# Designing a nanobody against a 2Fe-2S cluster binding protein

The target was a 2Fe-2S iron-sulfur cluster binding domain-containing protein from Gammaproteobacteria.

Target sequence: MPEGASARFIGKGTTVNEEFVVRLARSGTAVTVPAGGSILYSLLTAGIEVPYACGVGICGACEQSVLSGTPEHRDFVLSEEEQAAGRVLICCAGSRTPELELDL

Starting nanobody, numbered sequentially along the chain: QVQLVESGGGSVQAGGSLRLSCAASGSTESLNLLAWFRQAPGKGREGVAVIAGQPYYNDAVKGRFTISQDNAKNTLYLQMNSLKPEDTAMYYCAAGRIDDYYGGYPYGGPLDYWGQGTQVTVSS

Modelled complex:
């Protein structure tokens, strides 16, 4: 595949995440995010409605809450304190853990 | 290969205005993700505004800054009005390509190209 054609996000940092699972605590659904993929894109492709706008980690419209797991933050909006409080921008974030649980 | 060169920075008093320009040269025809970032001393790089199909803004600048482009001149602009001391930073333009869309929303590749920056200083 051409390098710019993979299902991945942009944002700060260039490391491509390995595959991980996003669990949606309220619905009980799990969605696999492929290596280099986007949480946002993976949820939308699975038919799960979530808010979004810019898609590139600048506007904040895609913010969600993390209940468990450790996200890899790649946005240009959230402070370290806000990140520590469990806030994440799903259009650009990856995961440092094999699973993330979102309050969805 | 793409080169981005910012200009238009300077010093102004609070409440003033500046217009930043970012001239693009090289193989620019495929670039459709265009953004301004800023970095204050000792802080991380912060997104300011982006054109990704349409303009989007960081909440800190909404209503005061306007991003725009002139495709004929390969130039990206940032009009900055009602400037505040907290807007003091080095401003960078960046460009990349969005070539994946889902349901009409942008979903894209990296910002591959960055300028060297132009300094904006706002005194109280």
């Amino acid at each position: 595949m051409p390098e710019g054609a993979s299902a991945r996000f942009i944002g700060k940092g260039t490391t491509v995440n390995e595959e991980f699972v996003v669990r949606l605590a309220r619905s009980g659904t799990a969605v696999t995010v492929p290596a280099g993929g986007s949480i946002l894109y993976s949820l939308l492709t699975a038919g799960i409605e979530v808010p979004y706008a810019c898609g590139v980690g600048i506007c904040g419209a895609c913010e969600q809450s993390v209940l468990s797991g450790t996200p890899e933050h790649r946005d240009f909006v959230l402070s370290e304190e806000e990140q520590a409080a469990g806030r994440v921008l799903i259009c650009c974030a990856g995961s440092r853990t094999p699973e993330l649980e979102l309050d969805l | 290969q793409v080169q981005l060169v910012e200009s238009g920075g300077g010093s102004v008093q609070a409440g003033g205005s500046l217009r930043l320009s970012c001239a693009a040269s090289g193989s620019t025809e495929s670039l459709n993700l265009l953004a301004w970032f800023r970095q204050a001393p000792g802080k991380g790089r912060e997104g300011v505004a982006v054109i990704a199909g349409q303009p989007y803004y960081n909440d800190a600048v909404k209503g005061r800054f306007t991003i725009s482009q002139d495709n004929a001149k390969n130039t990206l602009y940032l009009q900055m009005n009602s400037l505040k001391p907290e807007d003091t930073a080095m401003y960078y333009c960046a460009a990349g390509r969005i070539d994946d869309y889902y349901g009409g929303y942008p979903y894209g590749g990296p910002l591959d190209y960055w300028g060297q920056g132009t300094q904006v200083t706002v005194s109280s």

All structures and binding effects described here are computed predictions that have yet to be tested by experiment.

## Round 1: Asn58→Ile

The binder's Asn58, in CDR2, lightly touched target Ile58 and Phe76 and was changed to isoleucine. Predicted binding was reduced, and the starting design remained the running best. The variant could not be placed reliably on the target, so its contacts offered no explanation.

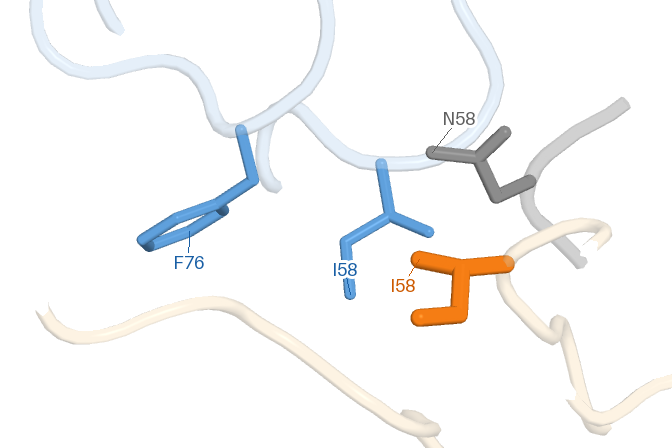
Asn58→Ile, with the old side chain in gray, the new one in orange, and target Ile58 and Phe76 in blue. Throughout, dashed lines are the polar contacts of just the one model drawn; the text goes by what most predictions agree on, which may be fewer bonds.

## Round 2: Asp59→Leu and Pro110→Asn

Asp59 in CDR2 had no consistent target contact, while Pro110 in CDR3 grazed target Arg8 and Ile10. Replacing both improved predicted binding, giving a new running best.

Leu59 brushed target Cys59, and Asn110 brushed target Ala7 and Phe9. The binder shifted, costing Tyr105 its packing against target Leu44 and Tyr107 its hydrogen bond to the target Arg8 backbone. Removing a charge or freeing the loop from proline may have helped, but neither change was tested alone.

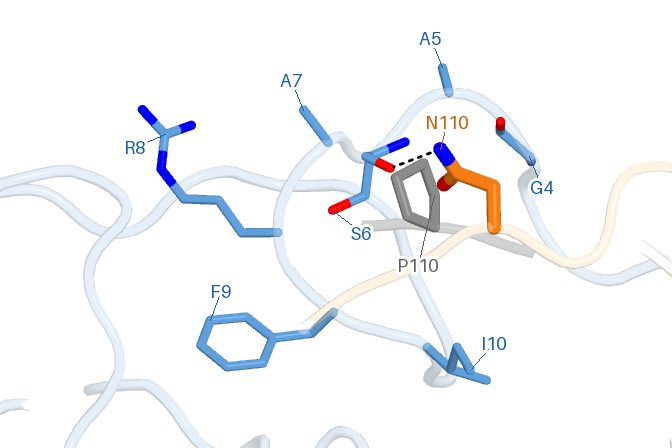
Pro110→Asn beside target Ala7, Arg8, Phe9 and Ile10.

## Round 3: Leu111→Trp

Leu111 in CDR3, which lacked a stable contact, became tryptophan. The predicted effect was positive, and the change was kept. In a shifted pose, Trp111 lay against target Phe76, suggesting that the broad indole ring reached a surface that leucine could not.

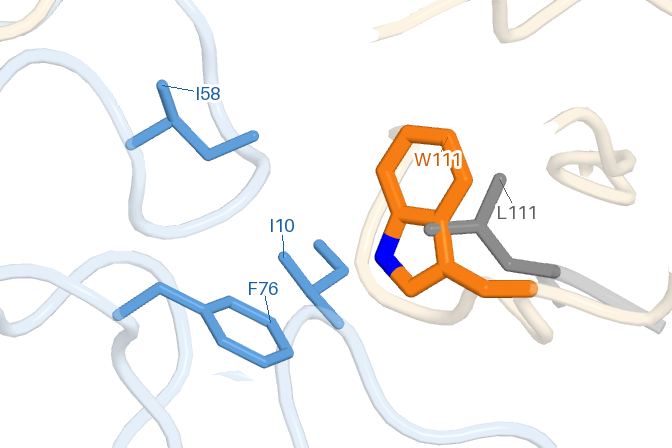
Leu111→Trp with target Ile10, Ile58 and Phe76.

## Round 4: Val50→Leu

Leucine replaced Val50, a CDR2 residue nestled against target Val56 and Ile58. Predicted binding was greatly reduced, and valine stayed.

Leu50 met target Cys54 and Ile58 but lost Val56, and the binder moved, bringing its Trp114 against target Pro2. The longer side chain probably disturbed a close hydrophobic fit.

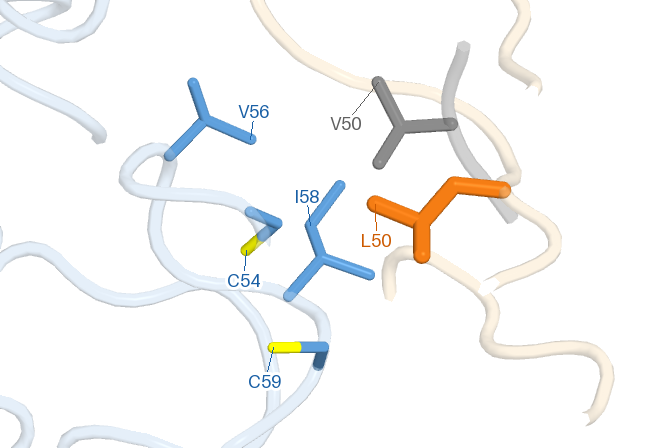
Val50→Leu among target Cys54, Val56, Ile58 and Cys59.

## Round 5: Asn58→Gly and Tyr102→Trp

Asn58 now skimmed target Ile58, Cys59, Phe76 and Val77, whereas Tyr102 in CDR3 had no persistent partner. With both replaced, predicted binding was essentially unchanged, and the pair was set aside. Gly58 grazed target Ile58, and Trp102 grazed target Pro34 and Tyr41, contacts apparently too light to matter.

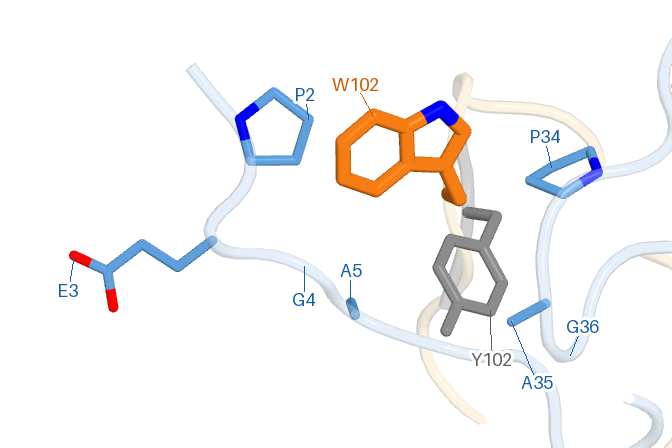
Tyr102→Trp near target Pro34, Ala35 and Gly36.

## Round 6: Asn58→Leu

Asn58, still in light contact with target Ile58, Cys59, Phe76 and Val77, was changed to leucine. The predicted effect was strongly negative, so asparagine was retained.

Leu58 only brushed target Ile58 and Cys59, although the binder's Trp111 gained packing against target Ile58. Since isoleucine had also done poorly and glycine seemed tolerated, this position may have little room for a bulky hydrophobic group.

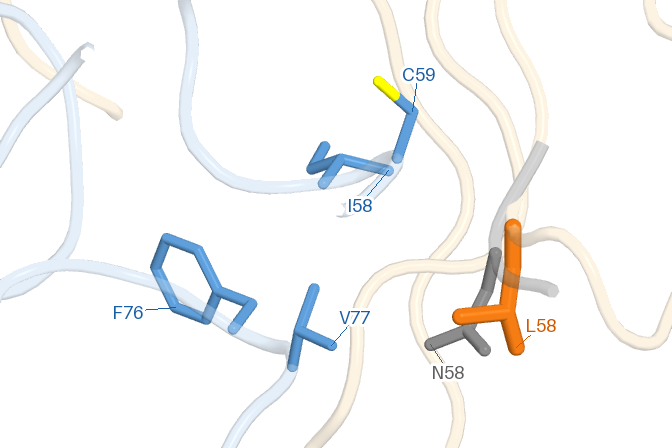
Asn58→Leu with target Ile58, Cys59, Phe76 and Val77.

## Round 7: Tyr101→Gly

Tyr101 in CDR3 rested against target Ala5. Changing it to glycine left predicted binding about the same, and the running best stood. Gly101 made no lasting contact, which implied that the ring had contributed little.

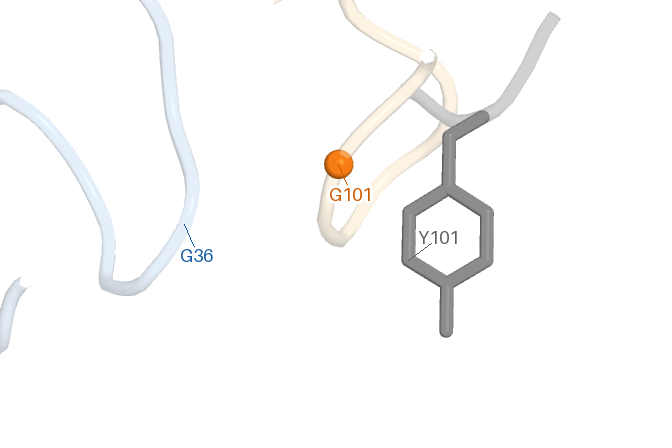
Tyr101→Gly near target Gly36, with the old binder laid onto the new pose.

## Round 8: Asp99→Gln and Asn110→Asp

Of these CDR3 residues, Asp99 had no regular contact and Asn110 lightly touched target Arg8 and Phe9. The predicted effect was neutral, and neither change was adopted.

Gln99 grazed target Arg8, and Asp110 grazed target Phe9, Ile10 and Gly11. A shift also set the binder's Tyr102 against target Leu44. These loose contacts seemed indifferent to where the negative charge sat.

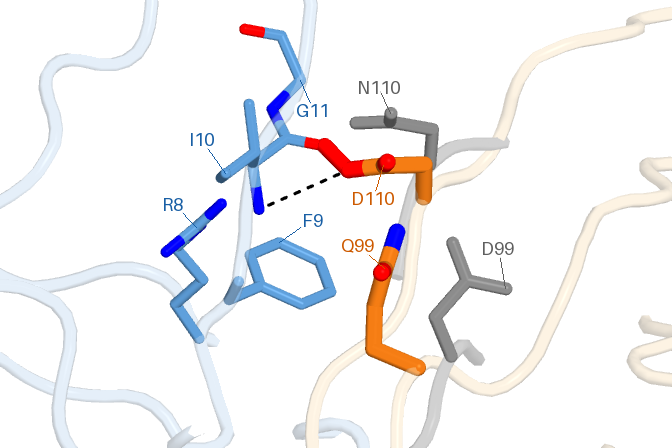
Asp99→Gln and Asn110→Asp alongside target Arg8, Phe9, Ile10 and Gly11.

## Round 9: Arg97→Gly and Pro106→Leu

Also in CDR3, Arg97 had no settled partner, and Pro106 just reached target Ile10. Predicted binding hardly moved when both were changed, so the running best was retained. Gly97 skimmed target Arg8, and Leu106 skimmed target Ser38 and Gly55, presumably burying too little surface to help.

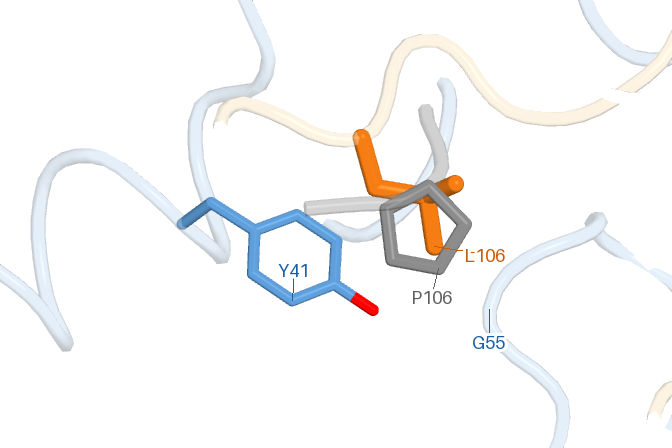
Pro106→Leu with target Tyr41 and Gly55.

## Round 10: Trp111→Ile

Trp111, lying against target Phe76, was exchanged for isoleucine. This sharply reduced predicted binding, and tryptophan stayed.

Ile111 still packed against Phe76, though the pose shifted. Contact alone was evidently insufficient: with both leucine and isoleucine inferior to tryptophan, the site probably rewards a large, flat aromatic surface.

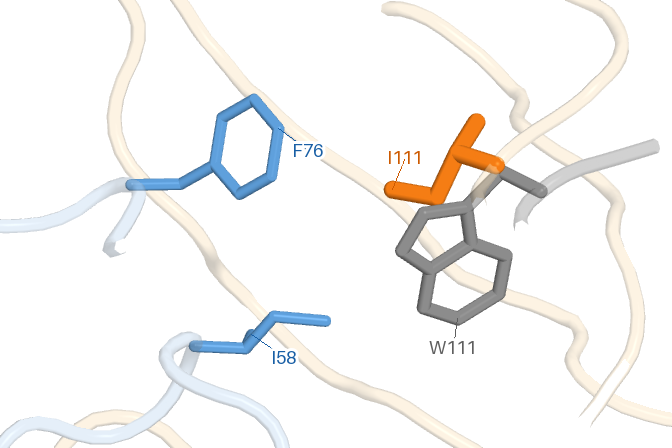
Trp111→Ile beside target Ile58 and Phe76.

## Round 11: Val50→Ile and Gly108→Trp

Val50 sat against target Val56 and Ile58, and Gly108 in CDR3 grazed target Arg8. Enlarging both had a strongly negative predicted effect, and the pair was discarded.

Ile50 kept valine's partners, while Trp108 pressed against target Phe9, Gly11, Arg74 and Cys92. The binder shifted, its Tyr101 gaining target Ala7 and its Leu33 losing target Val56. The added bulk may have displaced it from a better fit, though either change could have been responsible.

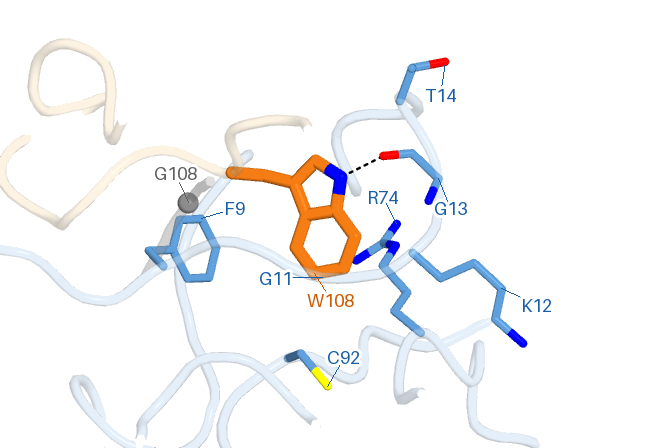
Gly108→Trp with target Phe9, Gly11, Arg74 and Cys92.

## Round 12: Tyr107→His

Histidine replaced Tyr107, which packed from CDR3 against target Ile10, Gly36, Gly37 and Ser38. Predicted binding was roughly unchanged, and tyrosine was kept. His107 retained only a faint touch on target Gly36, so the contacts did not explain why the change cost so little.

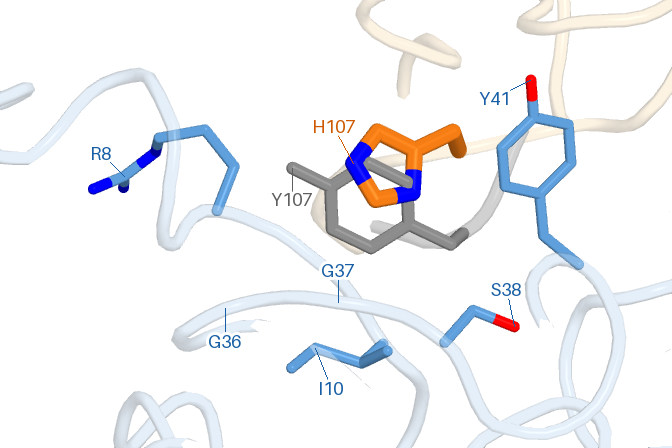
Tyr107→His near target Ile10, Gly36, Gly37 and Ser38.

## Round 13: Thr28→Ile and Ala52→Val

Thr28 in CDR1 made no sustained contact, and Ala52 in CDR2 just reached target Cys54. Together the changes improved predicted binding and entered the running best.

Ile28 remained without a partner, but Val52 now packed against target Cys54, and Trp111 added packing against target Ile58. Valine's extra methyl groups plausibly filled a small gap, although a contribution from Ile28 could not be excluded.

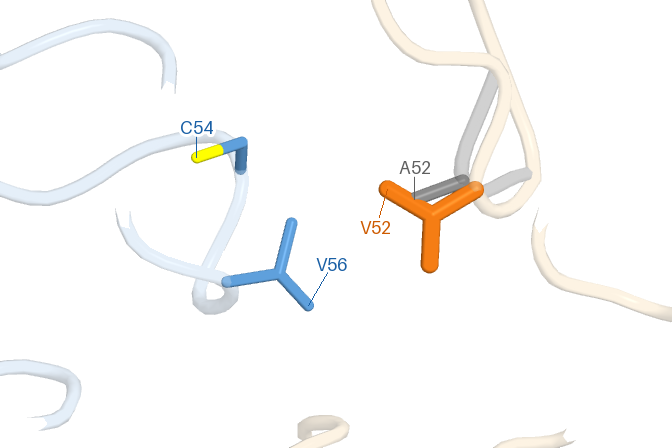
Ala52→Val beside target Cys54 and Val56.

## Round 14: Leu59→Gly and Tyr102→Thr

Leu59 brushed target Cys59, and Tyr102 by now leaned on target Tyr41. Shrinking both had a neutral predicted effect, and the changes were not carried forward.

Gly59 and Thr102 lightly touched the same respective partners, while a shift cost the binder's Tyr105 its packing against target Tyr52. Neither larger side chain appeared essential.

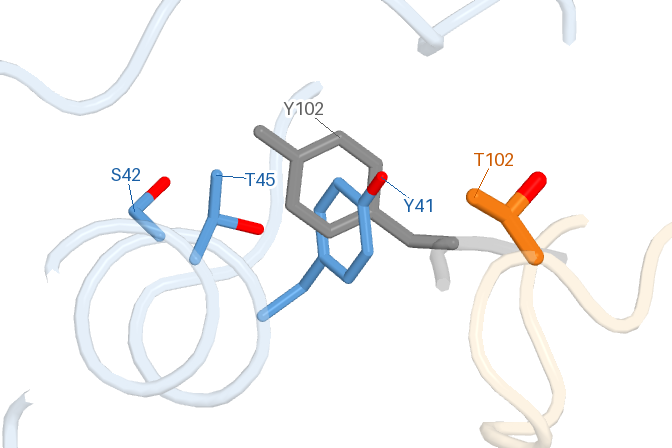
Tyr102→Thr with target Tyr41, Ser42 and Thr45.

## Round 15: Val52→Trp

Val52, packed against target Cys54, became tryptophan. The predicted effect was negative, leaving the running best in place. Trp52 found no stable contact, probably because its ring was too large for the space valine had occupied.

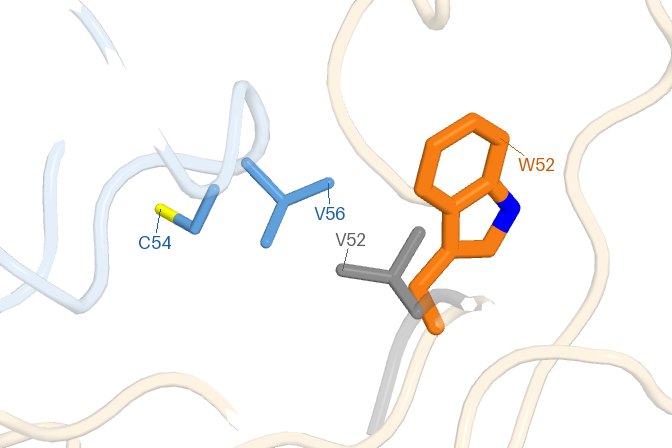
Val52→Trp beside target Cys54 and Val56.

## Round 16: Leu59→Asn

Leu59, in glancing contact with target Cys59, was changed to asparagine. Predicted binding stayed about level, and leucine was retained. Asn59 touched Cys59 just as lightly. Together with the glycine variant, this suggested that the position did not need a hydrophobic side chain.

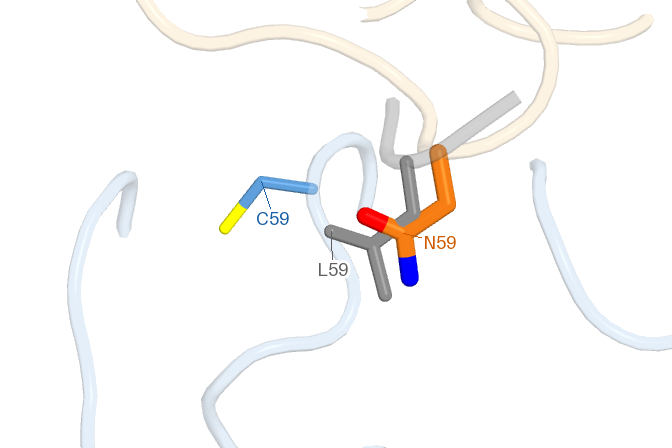
Leu59→Asn next to target Cys59.

## Round 17: Leu59→Asp and Asn110→Pro

These changes restored two starting residues. Leu59 grazed target Cys59, while Asn110 now packed against target Gly11 and hydrogen-bonded to the target Lys12 backbone. Predicted binding was greatly reduced, and the pair was rejected.

The binder adopted a different pose, with Asp59 lacking a steady partner and Pro110 against target Cys92. Proline restricts the backbone and cannot donate a hydrogen bond, which may explain the loss, but the charge at position 59 could also have contributed.

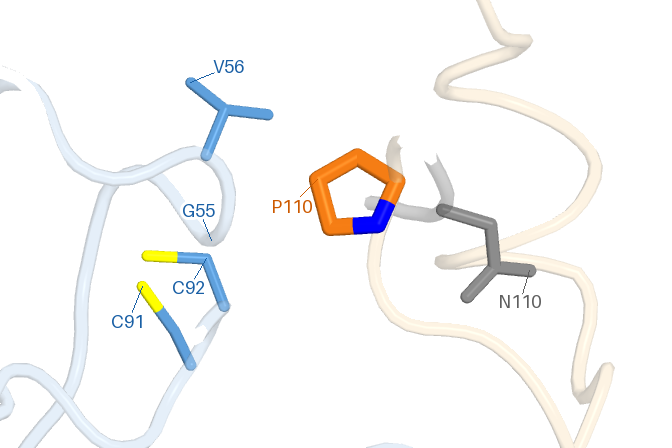
Asn110→Pro with target Gly55, Val56, Cys91 and Cys92, with the old binder laid onto the new pose.

## The best design and what the target favors

The best design came from round 13 and carried Thr28→Ile, Ala52→Val, Asp59→Leu, Pro110→Asn and Leu111→Trp. Its predicted binding was greatly improved over the start, and its interface was modelled with moderate confidence.

Final sequence: QVQLVESGGGSVQAGGSLRLSCAASGSIESLNLLAWFRQAPGKGREGVAVIVGQPYYNLAVKGRFTISQDNAKNTLYLQMNSLKPEDTAMYYCAAGRIDDYYGGYPYGGNWDYWGQGTQVTVSS

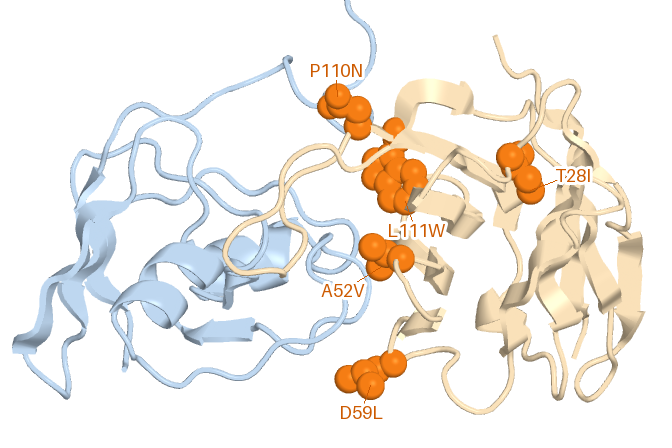
The whole final complex, with the target in pale blue, the binder in pale orange and the changed side chains as orange spheres.

The predictions favor close hydrophobic packing on the target loops bearing Cys54, Val56, Ile58 and Phe76. The binder's Leu33, Phe37, Val50, Val52, Tyr56 and Trp111 covered this patch, and its Gly47 formed a backbone hydrogen bond with target Phe76. Among the positions varied, the preferred side chains were a large aromatic at 111 and compact valines at 50 and, probably, 52.

Elsewhere, the predictions favor a small polar residue at binder position 110 together with an uncharged one at 59. The binder's Asp100 formed a salt bridge with target Lys12 but was never varied. Its Tyr102, Tyr105 and Tyr107 covered target Ser38, Tyr41 and Tyr52, though positions 102 and 107 tolerated substitution.

The predictions argue against bulky aliphatic residues at binder position 58, leucine at 50, tryptophan at 52, leucine or isoleucine at 111, and the pairings of Ile50 with Trp108 and Asp59 with Pro110.